The target is an ACT domain-containing protein from Candidatus Micrarchaeota.

Target sequence: MKTIVISADDKVGLLADISYLLAKAKINIETICVDVFSGRAVISLEVTDPVKGKQVVEAGGYKVEDLNAVVIKINEKDLSKVTKQLTDEGLKVQNVQVLAKDNHEMVYSMVVDKPKRANTLLQPHLITNKSYY

Starting binder sequence: MKFRAVKDKATGKLLVRILRDDGTRLKFIYDKGQLVFIYKKDDEVKRLTFEVEEPMTLGQLIAFAEKKSDELIELVKKQ

Computed backbone of the complex, before any changes:
Amino acid sequence: MKTIVISADDKVGLLADISYLLAKAKINIETICVDVFSGRAVISLEVTDPVKGKQVVEAGGYKVEDLNAVVIKINEKDLSKVTKQLTDEGLKVQNVQVLAKDNHEMVYSMVVDKPKRANTLLQPHLITNKSYY
Amino acid sequence: MKFRAVKDKATGKLLVRILRDDGTRLKFIYDKGQLVFIYKKDDEVKRLTFEVEEPMTLGQLIAFAEKKSDELIELVKKQ
Repeated sequence: MKTIVISADDKVGLLADISYLLAKAKINIETICVDVFSGRAVISLEVTDPVKGKQVVEAGGYKVEDLNAVVIKINEKDLSKVTKQLTDEGLKVQNVQVLAKDNHEMVYSMVVDKPKRANTLLQPHLITNKSYY
Repeated sequence: MKFRAVKDKATGKLLVRILRDDGTRLKFIYDKGQLVFIYKKDDEVKRLTFEVEEPMTLGQLIAFAEKKSDELIELVKKQ
């Protein structure tokens, strides 16, 4: 079971829309994590079919991150340190985007050639980390 | 705002947890036709229990929680 990540402006009915799109495609949601940062929602979903789930949600008009992206929340000054950590371990980092801002904390999406390895290396910074506990 | 939802594989219970920006904590627990709503803010803890005749999926509970949280907060404050 794999994760898809969606970023969007926070609005009434956002989660209901996404849930209905997936339900109509007969894709089950196993877990959802949503963090809202200054009006931007970053949504991490564990679903039964992430490839079809991405296609369905994109067809609904939402931006879905590359399935090879790792998504982290860090202080903006630490981006070069994190990317160096990945490249020192032999990973290629190709596409870095900002999904949301919270003061000096940034949510970055980074497309990598080895996403499982990147998730392991950056585990403390992952948006799926249970930071609100 | 933080929103977390999960289906407990061992029990089949559905759980939604919400942390609002003002520090309000909400919890929705669905189990076997019973839905429990828990409101917690500061020292105040309040709860409502509903009977739900149709089985709920996690997606349905997510949508319900998003749509009804404000209404349920107002309802518990009248207790």

All structures and binding outcomes here are computer predictions, not measurements.

What happens when Gly59, in the binder's helix, is changed to Ser?

Computed binding goes down sharply. Gly59 only grazes the target's Ser19. Serine also brushes target Ile29, but the binder's Ile62 loses its packing against that residue. The helix probably lies so close to the target here that even a small side chain disturbs the fit.

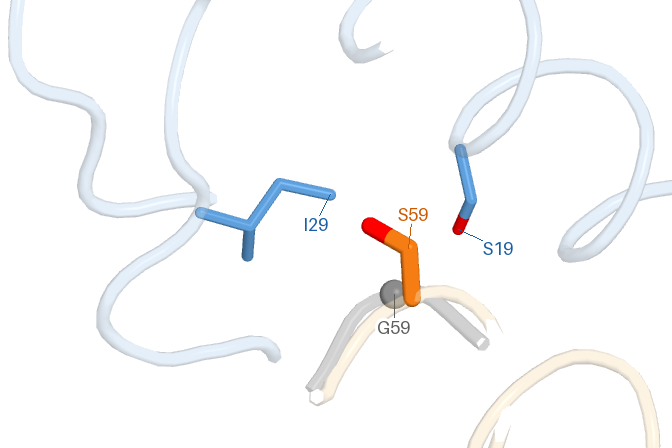
Gly59 to Ser near target Ser19 and Ile29, with the old side chain gray, the new one orange and target residues blue. Here and below, any dashes link polar atoms that lie close in one sampled model; the description keeps to bonds found in a majority of the models.

What does Ile62 to Leu do, a turn further along that helix?

The modelled interface deteriorates badly. Isoleucine rests against the target's Leu15, Ile29 and Ile32, whereas leucine misses Ile29. Elsewhere in the binder, Phe3 loses target Ile32, Leu58 loses target Ile29, and Glu66 loses a hydrogen bond to target Gly13. Both side chains are hydrophobic and equal in size, so branching shape seems to matter.

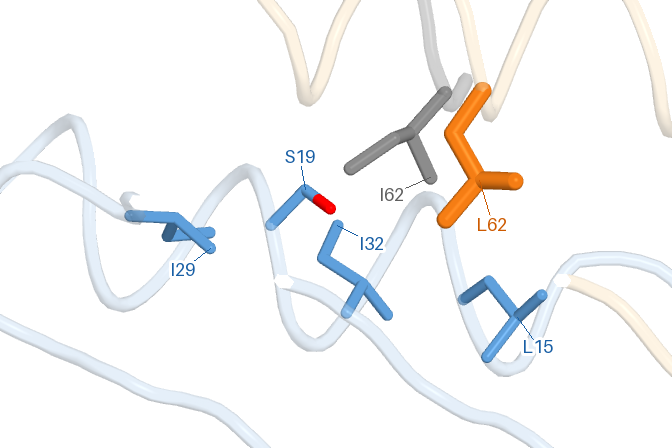
Ile62 to Leu among target Leu15, Ile29 and Ile32.

How does the design respond to Ala63 to Met, at the next helix position?

This mutation is predicted to be very damaging. Alanine sits against the target's Ala16, and methionine extends that contact to Ser19. Further away, binder Arg4 gains target Tyr133 while binder Arg17 loses target Tyr132. The longer side chain may shift the binder's seating.

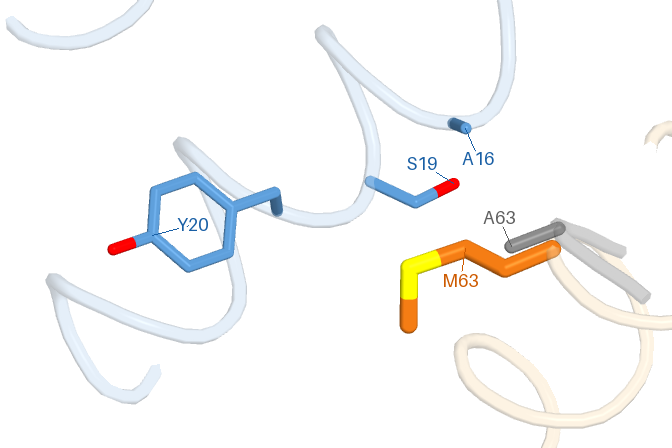
Ala63 to Met beside target Ala16, Ser19 and Tyr20.

What follows from Glu66 to Phe, also in the binder's helix?

It is expected to reduce affinity greatly, and the binder can no longer be placed reliably. Glutamate hydrogen-bonds to the backbone of the target's Gly13, Leu14, Leu15 and Ala16, where a helix begins. Such sites expose backbone NH groups that suit a carboxylate. A phenyl ring cannot take over those bonds, which likely explains the loss.

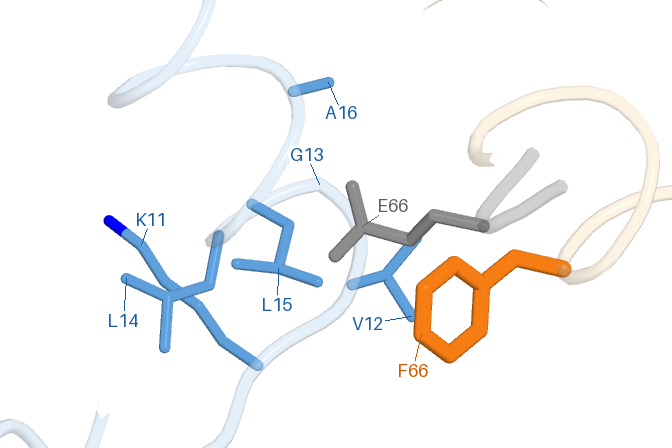
Glu66 to Phe by the target stretch from Lys11 to Ala16.

Back at binder position 63, what comes of Ala63 to Arg?

Computed binding falls steeply. Arginine keeps alanine's contact with target Ala16 and adds a hydrogen bond to target Ser19, but binder Ile62 loses touch with target Ile29. Since methionine and arginine both fare poorly, length looks like the problem, whatever the charge.

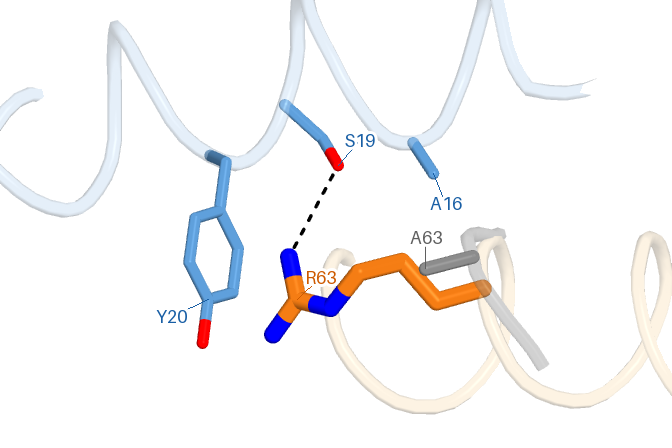
Ala63 to Arg beside target Ala16, Ser19 and Tyr20.

What about Lys7 to Asn, in the binder's first strand?

The mutation is predicted to be tolerated, with no clear gain, and is not kept. Both residues pair with the target's Glu30 through the backbone, so the side chain seems to matter little. A new salt bridge from binder Lys9 to that glutamate, and packing of binder Arg25 on target Tyr133, bring no net benefit.

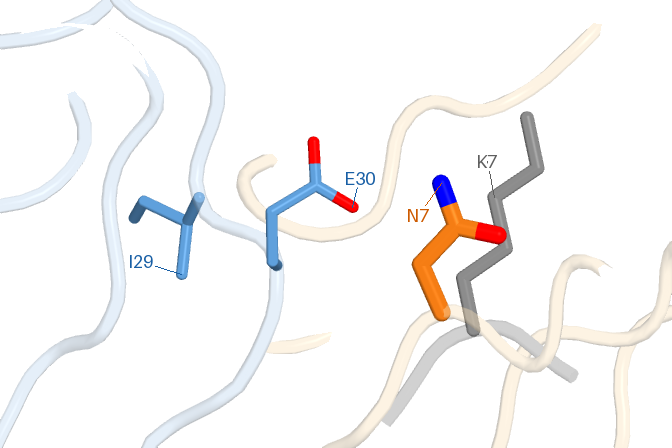
Lys7 to Asn next to target Ile29 and Glu30.

How does Glu66 to Asp fare in the binder's helix?

The modelled interface improves, and this design becomes the template for further trials. Aspartate keeps glutamate's hydrogen bonds to the target backbone from Gly13 to Ala16, along with its packing on Gly13 and Leu15. The binder's Lys67 now also meets target Ala16. The shorter carboxylate plausibly caps the target helix with less flexibility to give up, and may draw the chains closer.

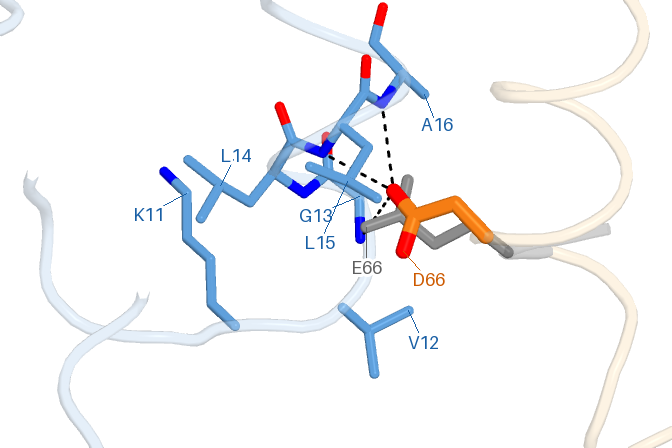
Glu66 to Asp by the target stretch from Lys11 to Ala16.

What is the effect of Arg25 to Asp, in the binder's third strand?

It is expected to reduce affinity relative to the template, which stays unchanged. Arginine just reaches the target's Tyr133, while aspartate makes no lasting contact, and binder Ala63 loses a contact with target Tyr20. These small differences do not clearly explain the drop, though the charge reversal may contribute.

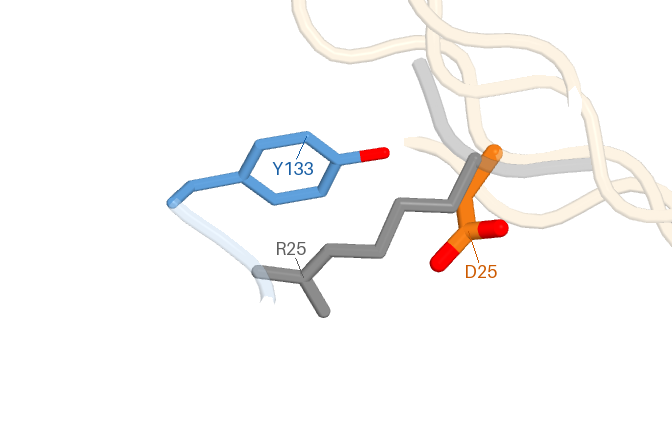
Arg25 to Asp near target Tyr133.

And Gln34 to Lys, in the binder's fourth strand?

Computed binding stays about level, so the template keeps glutamine. Neither side chain engages the target consistently, which probably explains why the added charge goes unnoticed.

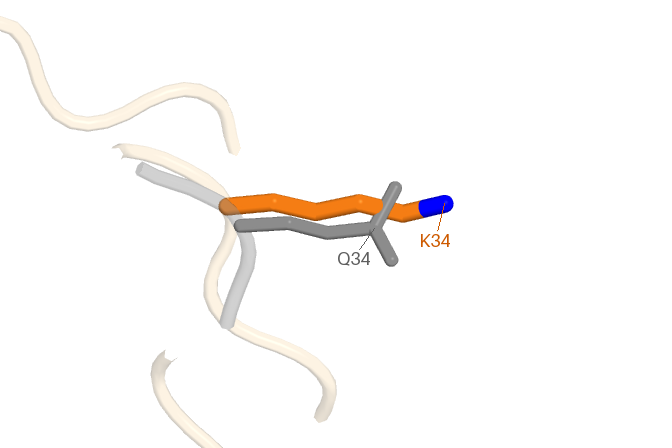
Gln34 to Lys, with no target residue close enough to be drawn.

What happens with Arg4 to Tyr, in the binder's first strand?

This mutation is predicted to be advantageous and joins Asp66 in the template. Arginine forms a salt bridge with the target's Asp35, hydrogen-bonds to the Val34 backbone and lies against Cys33 and Tyr132. Tyrosine keeps only Cys33, but adds packing on Thr31, Lys130 and Tyr133. Binder Lys2 also gains target Tyr133, while binder Val6 loosens from target Thr31. A broad ring bridging the target's strand and its C-terminal end appears to outweigh the lost polar bonds.

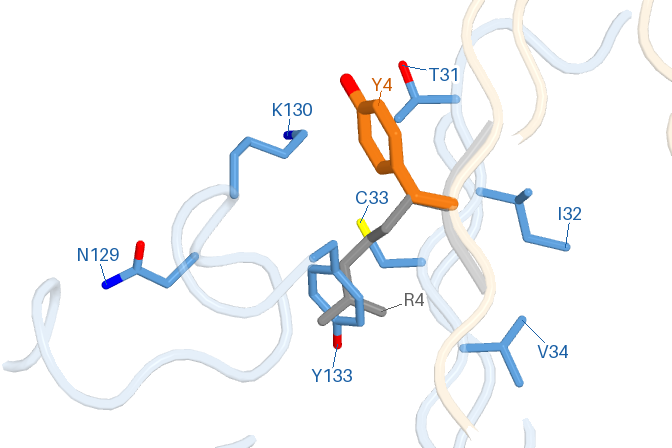
Arg4 to Tyr among target Thr31, Cys33, Lys130 and Tyr133.

What does Ala5 to Trp do, next door in the same strand?

The modelled interface deteriorates severely, leaving no trustworthy arrangement of the chains. Alanine's backbone hydrogen-bonds to that of the target's Ile32, in the middle of the strand pairing. There is probably no room for a bulky indole here.

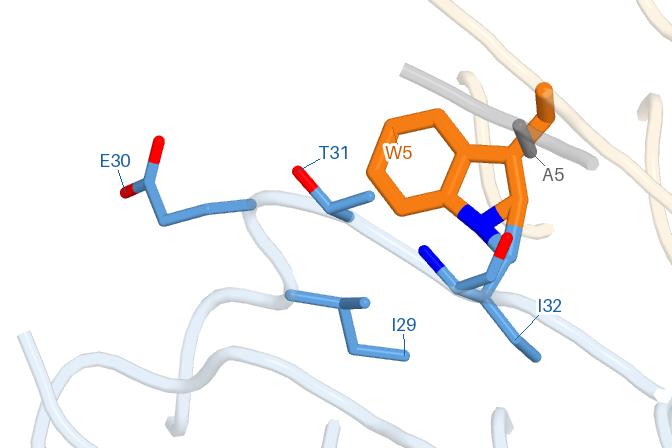
Ala5 to Trp beside the target stretch from Ile29 to Ile32.

How does Val6 to Ala play out, further along the binder's strand?

It is expected to leave affinity much the same and is not carried forward. Valine and alanine both only skim the target's Glu30 and Thr31. The backbone bond between binder Lys7 and target Glu30 disappears at no evident cost, suggesting some slack at this end of the pairing.

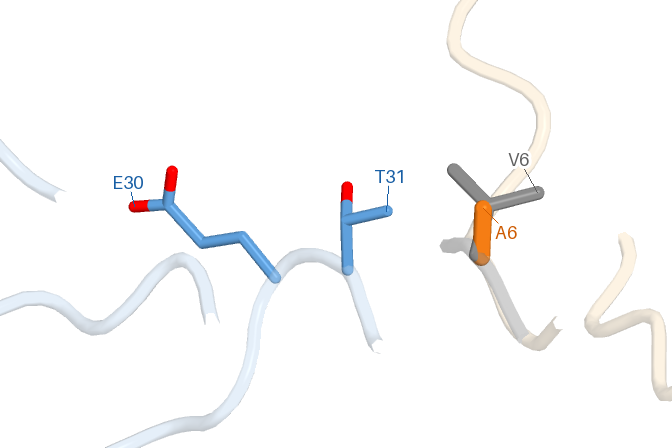
Val6 to Ala near target Glu30 and Thr31.

What results from Phe3 to Tyr, also in the binder's first strand?

Computed binding goes down by a wide margin. Both rings contact the target's Leu15, Ile32 and Val34 and keep the backbone bond to Val34, and binder Ala5 even gains packing on target Ile32. The contacts alone do not account for the loss. One possibility is that the added hydroxyl is buried among hydrophobic residues without a partner.

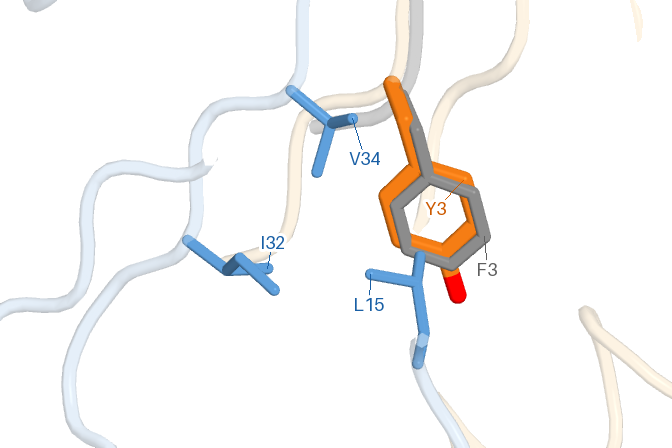
Phe3 to Tyr against target Leu15, Ile32 and Val34.

Returning to the binder's helix, what does Ile62 to Glu bring?

The change is predicted to be highly damaging. In the template, isoleucine contacts the target's Ile29 and Ile32, while glutamate lies against Leu15 and Ile32. Binder Ala63 loses target Ala16, and binder Asp66 loses its packing on target Gly13 and its bond to Leu14. Like leucine, glutamate misses Ile29, which again points to shape. A charge in this hydrophobic patch probably adds to the cost.

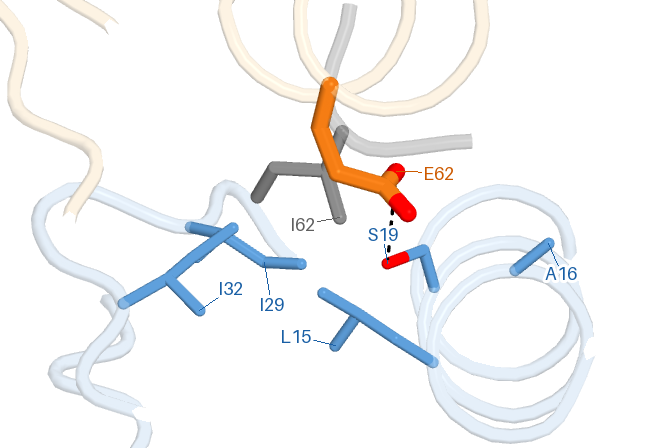
Ile62 to Glu among target Leu15, Ile29 and Ile32.

What about Val6 to Ser, in the binder's first strand?

The modelled interface is essentially unchanged, and valine stays. Serine, like valine, makes only glancing contact with the target's Glu30 and Thr31. Together with the alanine trial, this suggests that the side chain contributes little.

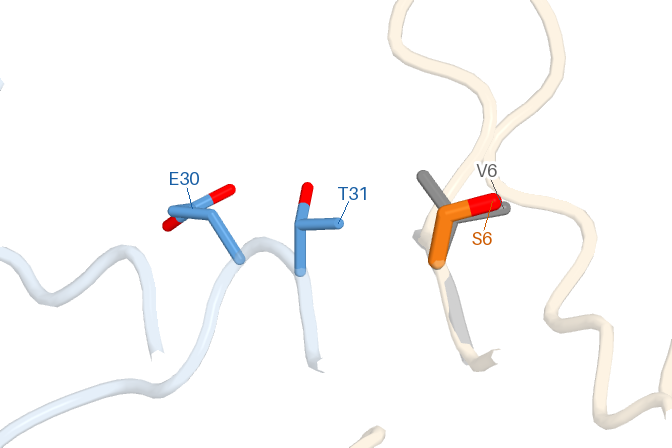
Val6 to Ser near target Glu30 and Thr31.

How does the template take Tyr4 to Asn, in the same strand?

Computed binding goes down, so tyrosine remains. Asparagine gives up the ring's packing on the target's Thr31, Cys33, Lys130 and Tyr133 for a hydrogen bond to the Ile32 backbone and contact with Tyr132. Binder Lys7 loses its backbone bond to target Glu30, and binder Arg17 trades a hydrogen bond to target Tyr133 for packing. As with arginine, polar bonding seems a poor substitute for the ring's broad surface.

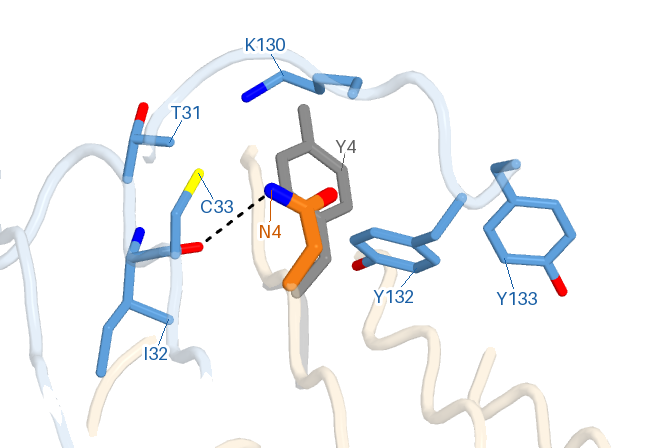
Tyr4 to Asn among target Ile32, Cys33, Tyr132 and Tyr133.

What comes of Ala5 to Gly, at the neighboring binder position?

This mutation is expected to enhance affinity and enters the template. Glycine keeps alanine's backbone bond to the target's Ile32, while binder Tyr4 loses its contact with target Thr31. No new contact explains the gain. Given the result with tryptophan, space may be so tight that removing even a methyl group helps the strands settle.

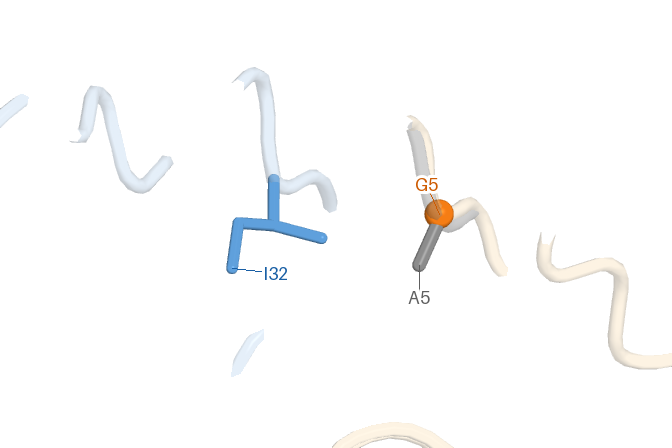
Ala5 to Gly beside target Ile32.

Which design is best overall?

It is the one combining Glu66 to Asp, Arg4 to Tyr and Ala5 to Gly. Its computed binding is far better than the starting binder's, and its interface is predicted with confidence.

Final binder sequence: MKFYGVKDKATGKLLVRILRDDGTRLKFIYDKGQLVFIYKKDDEVKRLTFEVEEPMTLGQLIAFADKKSDELIELVKKQ

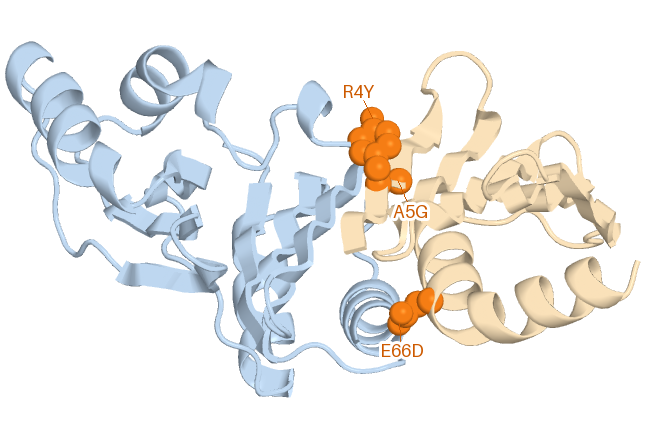
The whole final complex, with the target pale blue, the binder pale orange and side chains that differ from the start as orange spheres.

What does this target want from a binder?

The predictions favor a binder strand whose positions 1, 3, 5 and 7 pair through the backbone with the target's Val36, Val34, Ile32 and Glu30. On that strand, they prefer phenylalanine at 3 for the hydrophobic patch of target Leu15, Ile32 and Val34, tyrosine at 4 to span target Cys33, Lys130 and Tyr133, and glycine at 5.

In the binder's helix, they favor isoleucine at 62 against target Leu15, Ile29 and Ile32, with small neighbors in Gly59 and Ala63. A carboxylate at 66, preferably aspartate, caps the target helix beginning at Leu14.

The predictions argue against added bulk at binder positions 5, 59 and 63, a hydroxyl on the ring at 3, leucine or glutamate at 62, phenylalanine at 66, and aspartate in place of Arg25. Positions 6, 7 and 34 tolerate the substitutions tried and look like the safest places to vary.